# Redesigning a helical minibinder against a RelE/StbE toxin

A histidine sits on a loop at one side of the binding site on this bacterial addiction module toxin, a member of the RelE/StbE family. Nearby strands carry lysines and arginines, and the C-terminal tail offers a valine and a tyrosine. All structures and effects on binding described here were computed, and none was measured.

Target sequence: MPAKYLSTDKSVQKQLKKLPLHINEKVIKVLSVIQENPLSGVRLHGDLKNYYKFRVGDYRIIYKFDKTLSIVEILKVEHRQGVYR

Starting binder, 66 residues: SRDRRILRRAAREVRRMVLAGEEPIDSIMRQFGRRLRRLLPGRPQAVFDMLIELQDVAEDALAELQ

Computed backbone of the complex, before any changes:
Amino acid sequence: MPAKYLSTDKSVQKQLKKLPLHINEKVIKVLSVIQENPLSGVRLHGDLKNYYKFRVGDYRIIYKFDKTLSIVEILKVEHRQGVYR
Amino acid sequence: SRDRRILRRAAREVRRMVLAGEEPIDSIMRQFGRRLRRLLPGRPQAVFDMLIELQDVAEDALAELQ
């Protein structure tokens, strides 16, 4: 079920520009995959249950999908943090 | 920073609870949502960012069990 629209704001566009080139290219392809099938990401749990995650190597895309408006909203594109140090 | 210390402690606890295998990840994440909102009053974006990190910790711990 493809989404009609995919939205990024200025913050996300800035995050995309900071990505290494080969990661940026993969992320752009994954955005198309998400728009073609918004439910293909991993649904987050608990208080995040309305959000999805799609992993791209050590990076992740956080998004939500409004089925009524047929919009995928990209919220974050960033490297996973290490929490063990 | 205080935020880093909160996240690091929460991550160790989430990992421990997932590896114990006694409750669903959804229940664990709701519990930490409440705890982080209490520890970080008026800071919903910080809570959101930490919960994203804790979800990754839970998923990584779950993968070790399998």

In the starting model, the binder's second helix lay against the target's H45 loop, and its first helix reached the tail around V83. The third helix made most of the contacts, setting hydrophobic side chains against target L48, Y51 and I62 and acidic ones against K53, R60, K76 and R80. Each design added one binder mutation to the current lead, initially this starting sequence, and was compared with that lead.

## Design 1: M29R

M29R was strongly disfavored by the calculation. The methionine, on helix 2, had packed against target H45, whereas the arginine variant could not be placed on the target with confidence. A positive charge may be unwelcome near so basic a surface, but there was no reliable structure to check.

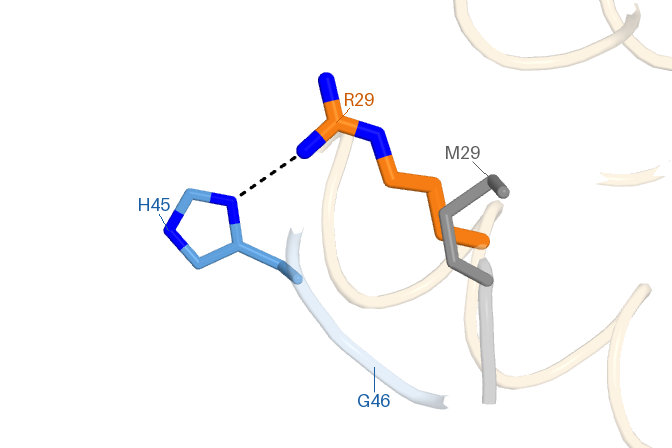
Binder mutation M29R near target H45 and G46, with the old side chain gray, the new one orange and target residues blue. Dashes in these pictures mark polar contacts in a single prediction; the text counts only contacts that most of the models share.

## Design 2: E59T

Predicted affinity rose with E59T, and this design became the current lead. The helix 3 glutamate had formed a salt bridge with target K53, which threonine only grazed. Elsewhere, binder D26 gained a hydrogen bond to target H45 and Q55 packed against the same histidine, while a few other contacts lapsed. A shorter side chain may have let the binder settle better against the loop.

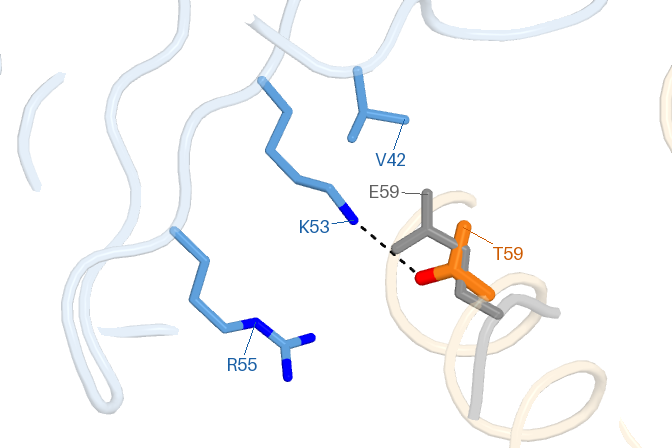
E59T beside target V42, K53 and R55.

## Design 3: E53M

The calculation favored E53M, which joined E59T in the lead. The glutamate, also on helix 3, had paired with target R60 and packed on Q81, but it lay close to the like charge of target E78. Methionine packed on target V83 instead. Relief of that repulsion, together with a nonpolar contact to the tail, plausibly outweighed the lost salt bridge.

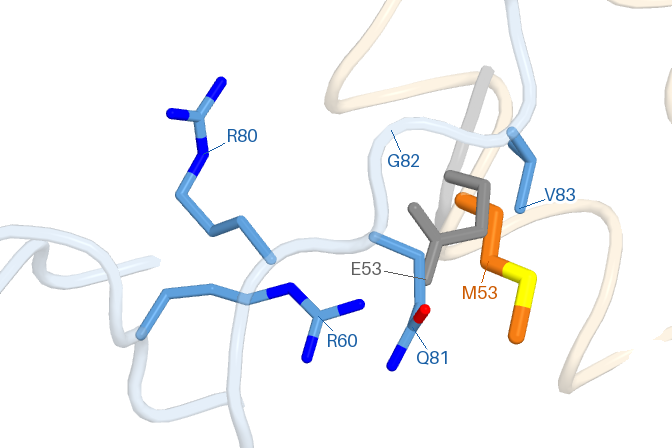
E53M among target R60, R80, Q81 and V83.

## Design 4: F48M

F48M lowered predicted affinity. The phenylalanine on helix 3 had rested against target L48, Y51 and K76, and methionine kept only the last two. Binder L7 and M53 also lost their packing on target V83. A flexible chain may have seated the helix less well than the rigid ring.

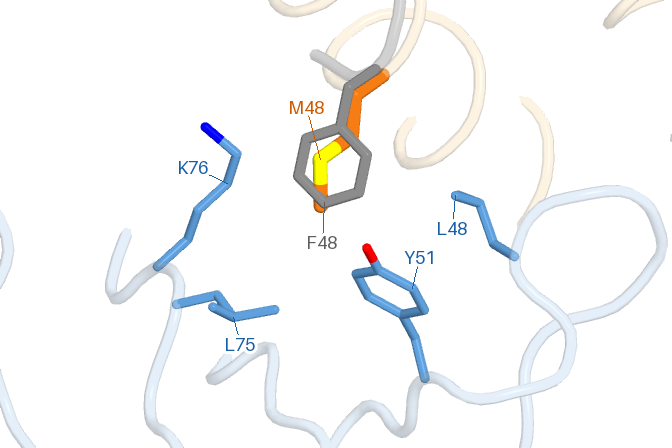
F48M against target L48, Y51 and K76.

## Design 5: I25F

I25F was expected to reduce affinity. Both side chains packed from helix 2 onto target H45, so the aromatic ring found no new partner. Binder I52 lost touch with target L48, and binder R30 came near the like charge of target K49. These shifts suggest that the larger residue disturbed the fit.

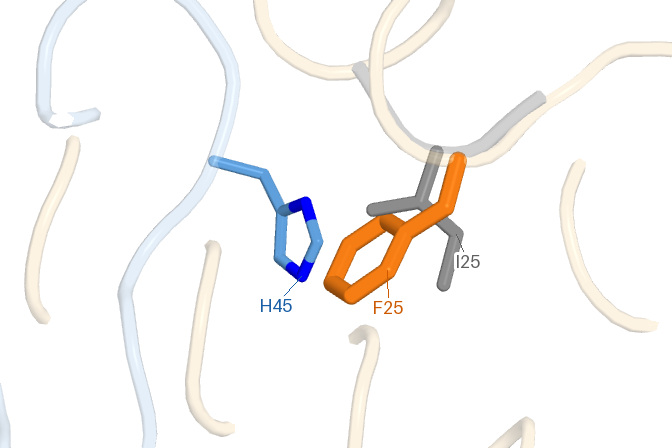
I25F next to target H45.

## Design 6: V57W

With V57W, predicted affinity was essentially unchanged, and the lead kept its valine. That helix 3 residue had packed on target Y84, while tryptophan merely brushed Q81. The position appeared to accept bulk without making use of it.

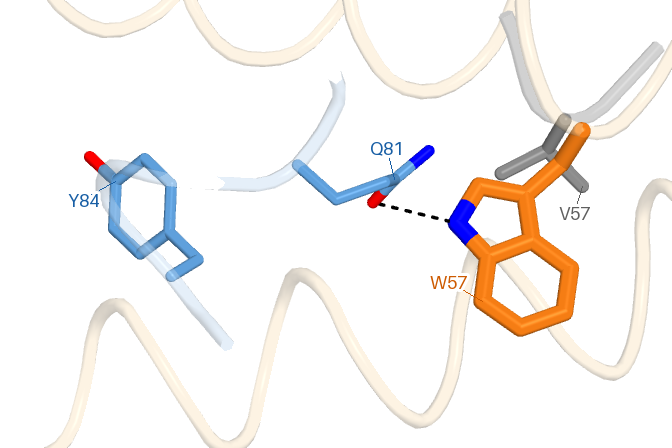
V57W near target Q81 and Y84.

## Design 7: L7I

The calculation was indifferent to L7I, so leucine stayed. Either isomer packed from helix 1 onto target V83, a nonpolar contact that seemed insensitive to where the side chain branched.

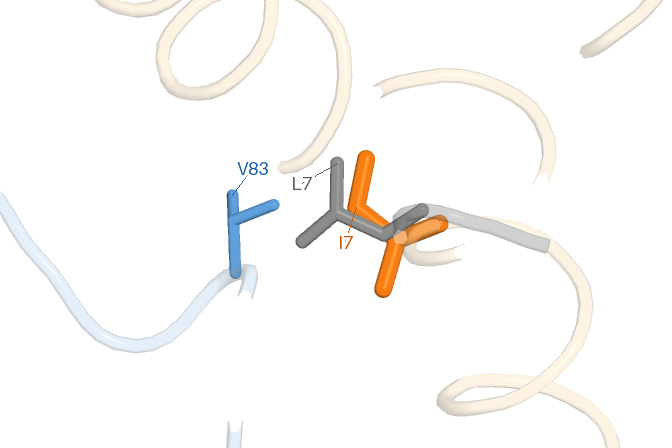
L7I beside target V83.

## Design 8: R30E

R30E left predicted affinity about level and was not retained. Arginine and glutamate both packed from helix 2 against target G46. Although an acid might seem a natural match for a basic target, this one found no salt bridge, which may be why reversing the charge mattered so little.

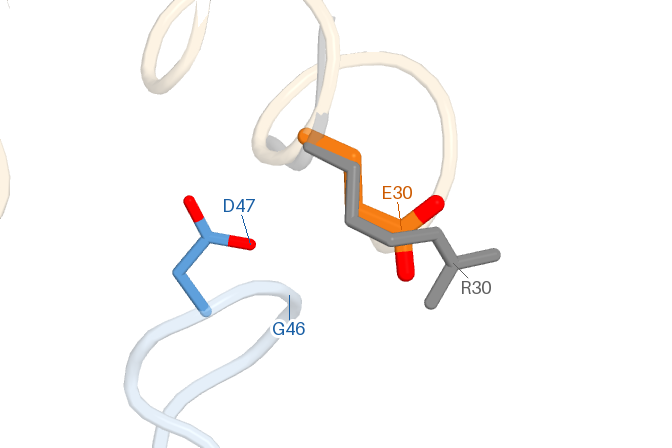
R30E near target G46 and D47.

## Design 9: D26Y

Predicted affinity fell sharply with D26Y. The helix 2 aspartate had hydrogen-bonded to target H45 and to the backbone of G46. Tyrosine replaced both bonds with simple packing on the histidine, and binder R30 and I52 lost their contacts with target G46 and L48, respectively. The loop seemed to need a small polar partner here.

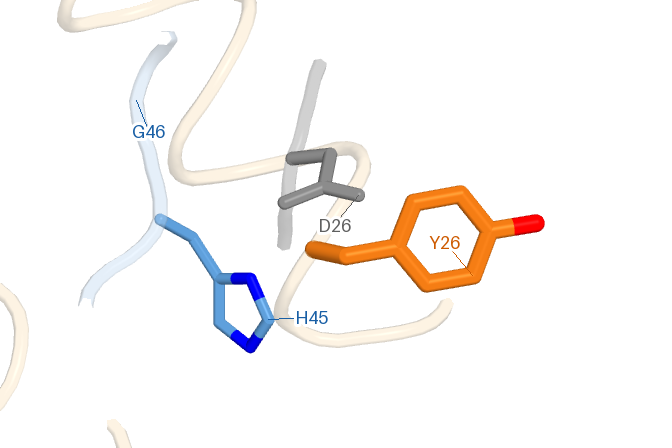
D26Y at target H45 and G46.

## Design 10: D56K

D56K was expected to reduce affinity severely. From the middle of helix 3, the aspartate had formed salt bridges with both target K53 and R60. The lysine variant yielded no trustworthy model of the complex, probably because it put a positive charge between two others.

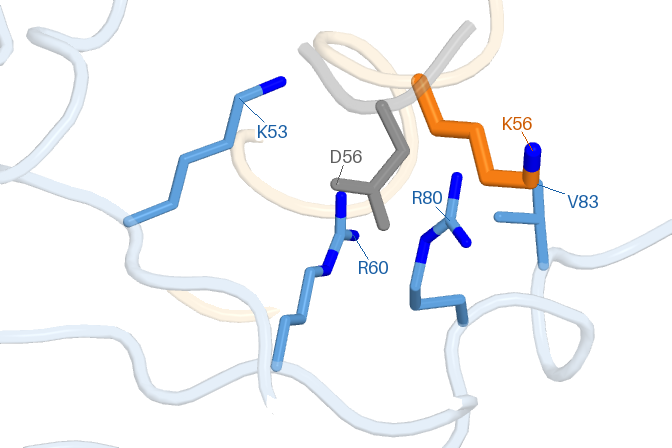
D56K among target K53, R60 and R80.

## Design 11: Q55D

Q55D raised predicted affinity greatly and entered the lead alongside E53M/E59T. The helix 3 glutamine had packed on target L44 and L48 and hydrogen-bonded to the backbone of H45. Aspartate gave up L48 but kept the other two contacts, adding a second hydrogen bond to H45 and a salt bridge with target K53.

One short carboxylate thus linked the histidine loop to a basic strand. That link apparently more than repaid several losses elsewhere, including the hydrogen bond from binder D26 to target H45.

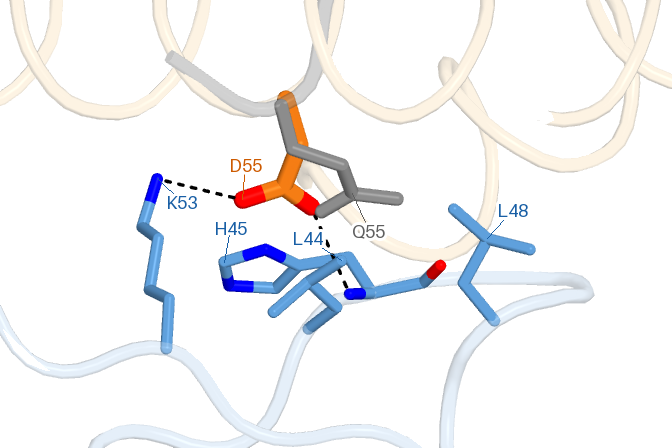
Q55D among target L44, H45, L48 and K53.

## Design 12: L7I

Repeated on the new lead, L7I again made no real difference to predicted affinity and was dropped. Isoleucine preserved the packing on target V83, although binder V57 lost its own contact with that valine.

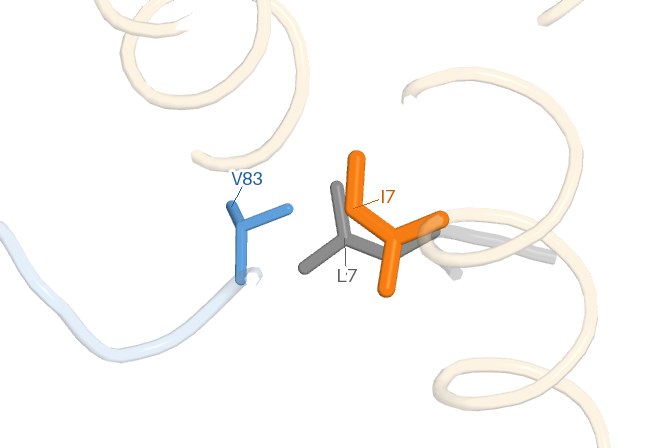
L7I with target V83.

## Design 13: F48I

F48I was neutral in the calculation, and phenylalanine remained. Isoleucine packed only on target Y51, giving up L48 and K76, while binder R30 gained a hydrogen bond to the backbone of target G46. Since methionine had kept more of the ring's contacts yet fared worse, those contacts alone did not explain the outcomes here.

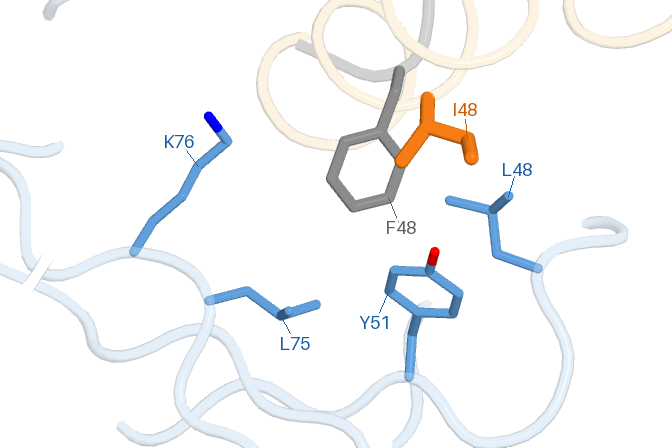
F48I against target L48, Y51 and K76.

## Design 14: A11K

Predicted affinity held steady with A11K, which was not carried forward. The helix 1 alanine had packed on target V83 and Y84, whereas lysine made no persistent contact. Binder L7 and M53 switched from V83 to Y84, suggesting that the tail could pack in more than one way.

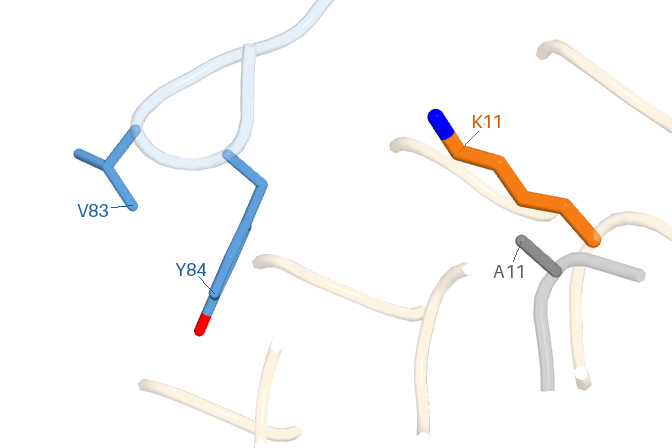
A11K near target V83 and Y84.

## Design 15: F48R

The calculation disfavored F48R. Arginine still packed on target Y51, but it lost L48 and brought its positive charge close to target K76. Isoleucine had shed the same packing at no evident cost, so the charge was the likelier cause.

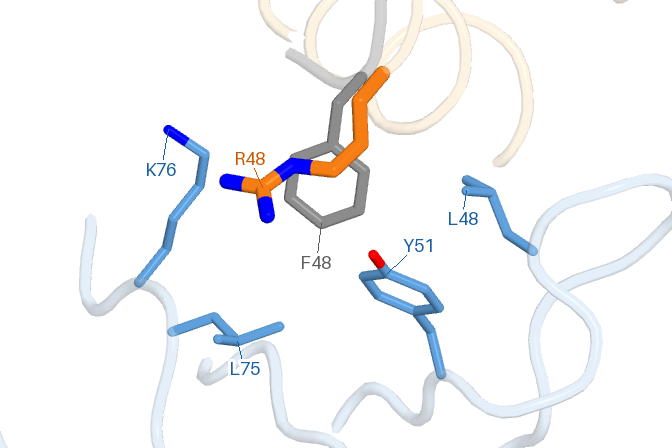
F48R beside target L48, Y51 and K76.

## Design 16: L7W

L7W neither raised nor lowered predicted affinity appreciably, so the lead stood. Tryptophan packed on target Y84 in place of V83. Binder D3, M50 and M53 also picked up Y84, while M53 and V57 let go of V83. The tail seemed once more to trade one arrangement for an equivalent one.

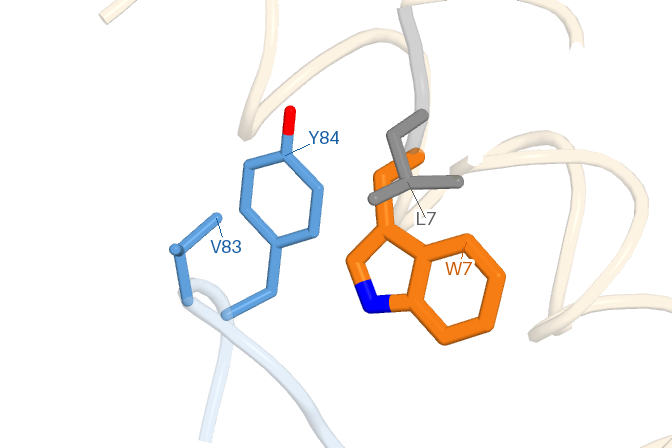
L7W near target V83 and Y84.

## Design 17: D56R

D56R brought a steep fall in predicted affinity. Arginine packed on target R60, R80 and Q81 and hydrogen-bonded to the Q81 backbone, but the salt bridges to K53 and R60 were gone and its charge lay near that of R80. Binder F48 and I52 also lost target K76. As with lysine, a cation appeared badly matched to this basic cluster.

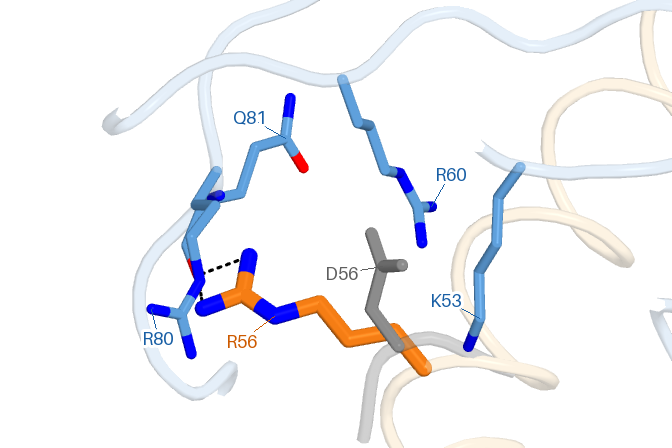
D56R among target K53, R60, R80 and Q81.

## Design 18: T59D

T59D had little effect on predicted affinity, and threonine was kept. In the current lead it hydrogen-bonded to target K53. Aspartate made that a salt bridge and added a hydrogen bond to target H45, but binder D55 lost one of its own bonds to the histidine. The two aspartates may have been competing for the same partners.

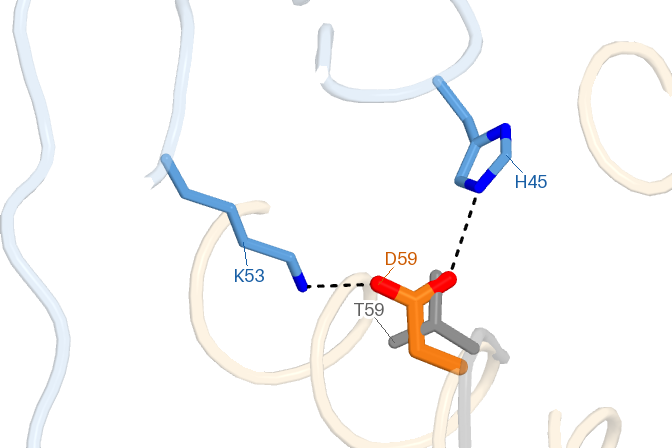
T59D beside target H45 and K53.

## Design 19: D55Y

D55Y was heavily disfavored by the calculation. Tyrosine packed on target L44 and L48 and kept the hydrogen bond to the H45 backbone, but it lost the second bond to H45 and exchanged the K53 salt bridge for a backbone hydrogen bond. On helix 2, binder I25 and M29 lost target H45, and D26 lost its bond to G46. The bulky ring probably pushed that helix and the loop apart.

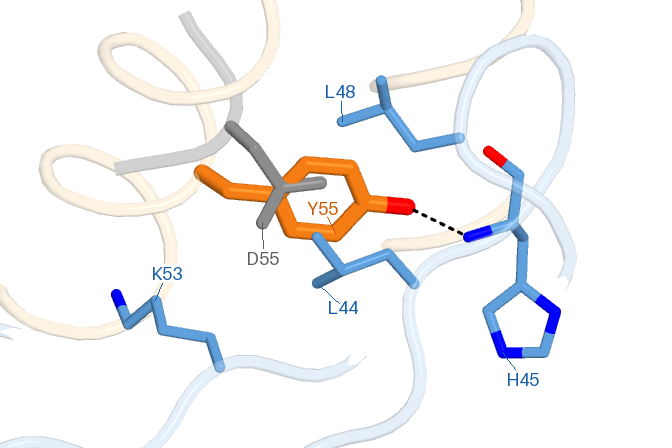
D55Y among target L44, H45, L48 and K53.

## What this target wants from a binder

The best design overall was design 11, carrying E53M/Q55D/E59T. Its interface was modelled with confidence, and its predicted affinity was far above that of the starting binder.

Final sequence: SRDRRILRRAAREVRRMVLAGEEPIDSIMRQFGRRLRRLLPGRPQAVFDMLIMLDDVATDALAELQ

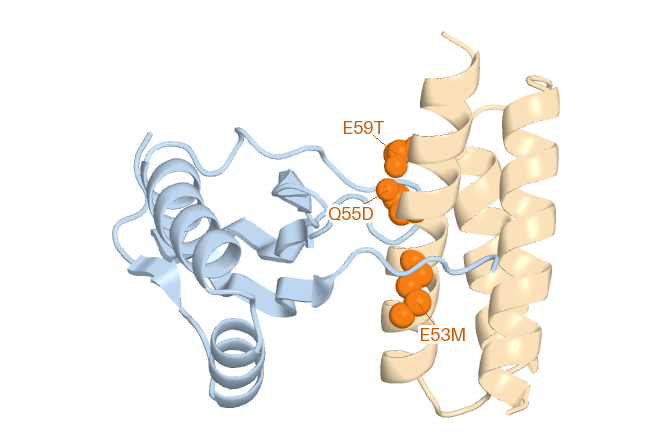
The final complex, with the target pale blue, the binder pale orange and side chains that differ from the start as orange spheres.

Above all, the predictions favored aspartates at three binder positions: D55 linking target H45 and K53, D56 pairing with target K53 and R60, and D26 bonding to the H45–G46 loop. Tyrosine at 26 or 55 and a positive charge at 56 were strongly disfavored. Binder position 59 did well with a short polar residue and did not need a salt bridge.

Around this polar center, the calculation preferred nonpolar packing from the binder: I25 and M29 against target H45, methionine at 53 against V83, and phenylalanine or isoleucine at 48 against Y51. It argued against phenylalanine at 25, arginine at 29, and methionine or arginine at 48. Binder positions 7, 11, 30 and 57 tolerated the mutations tried but offered no predicted gain. The salt bridges from binder R37, D49 and D60 to target D47, K76 and R80, respectively, were present in both the starting and final models but were never tested by mutation.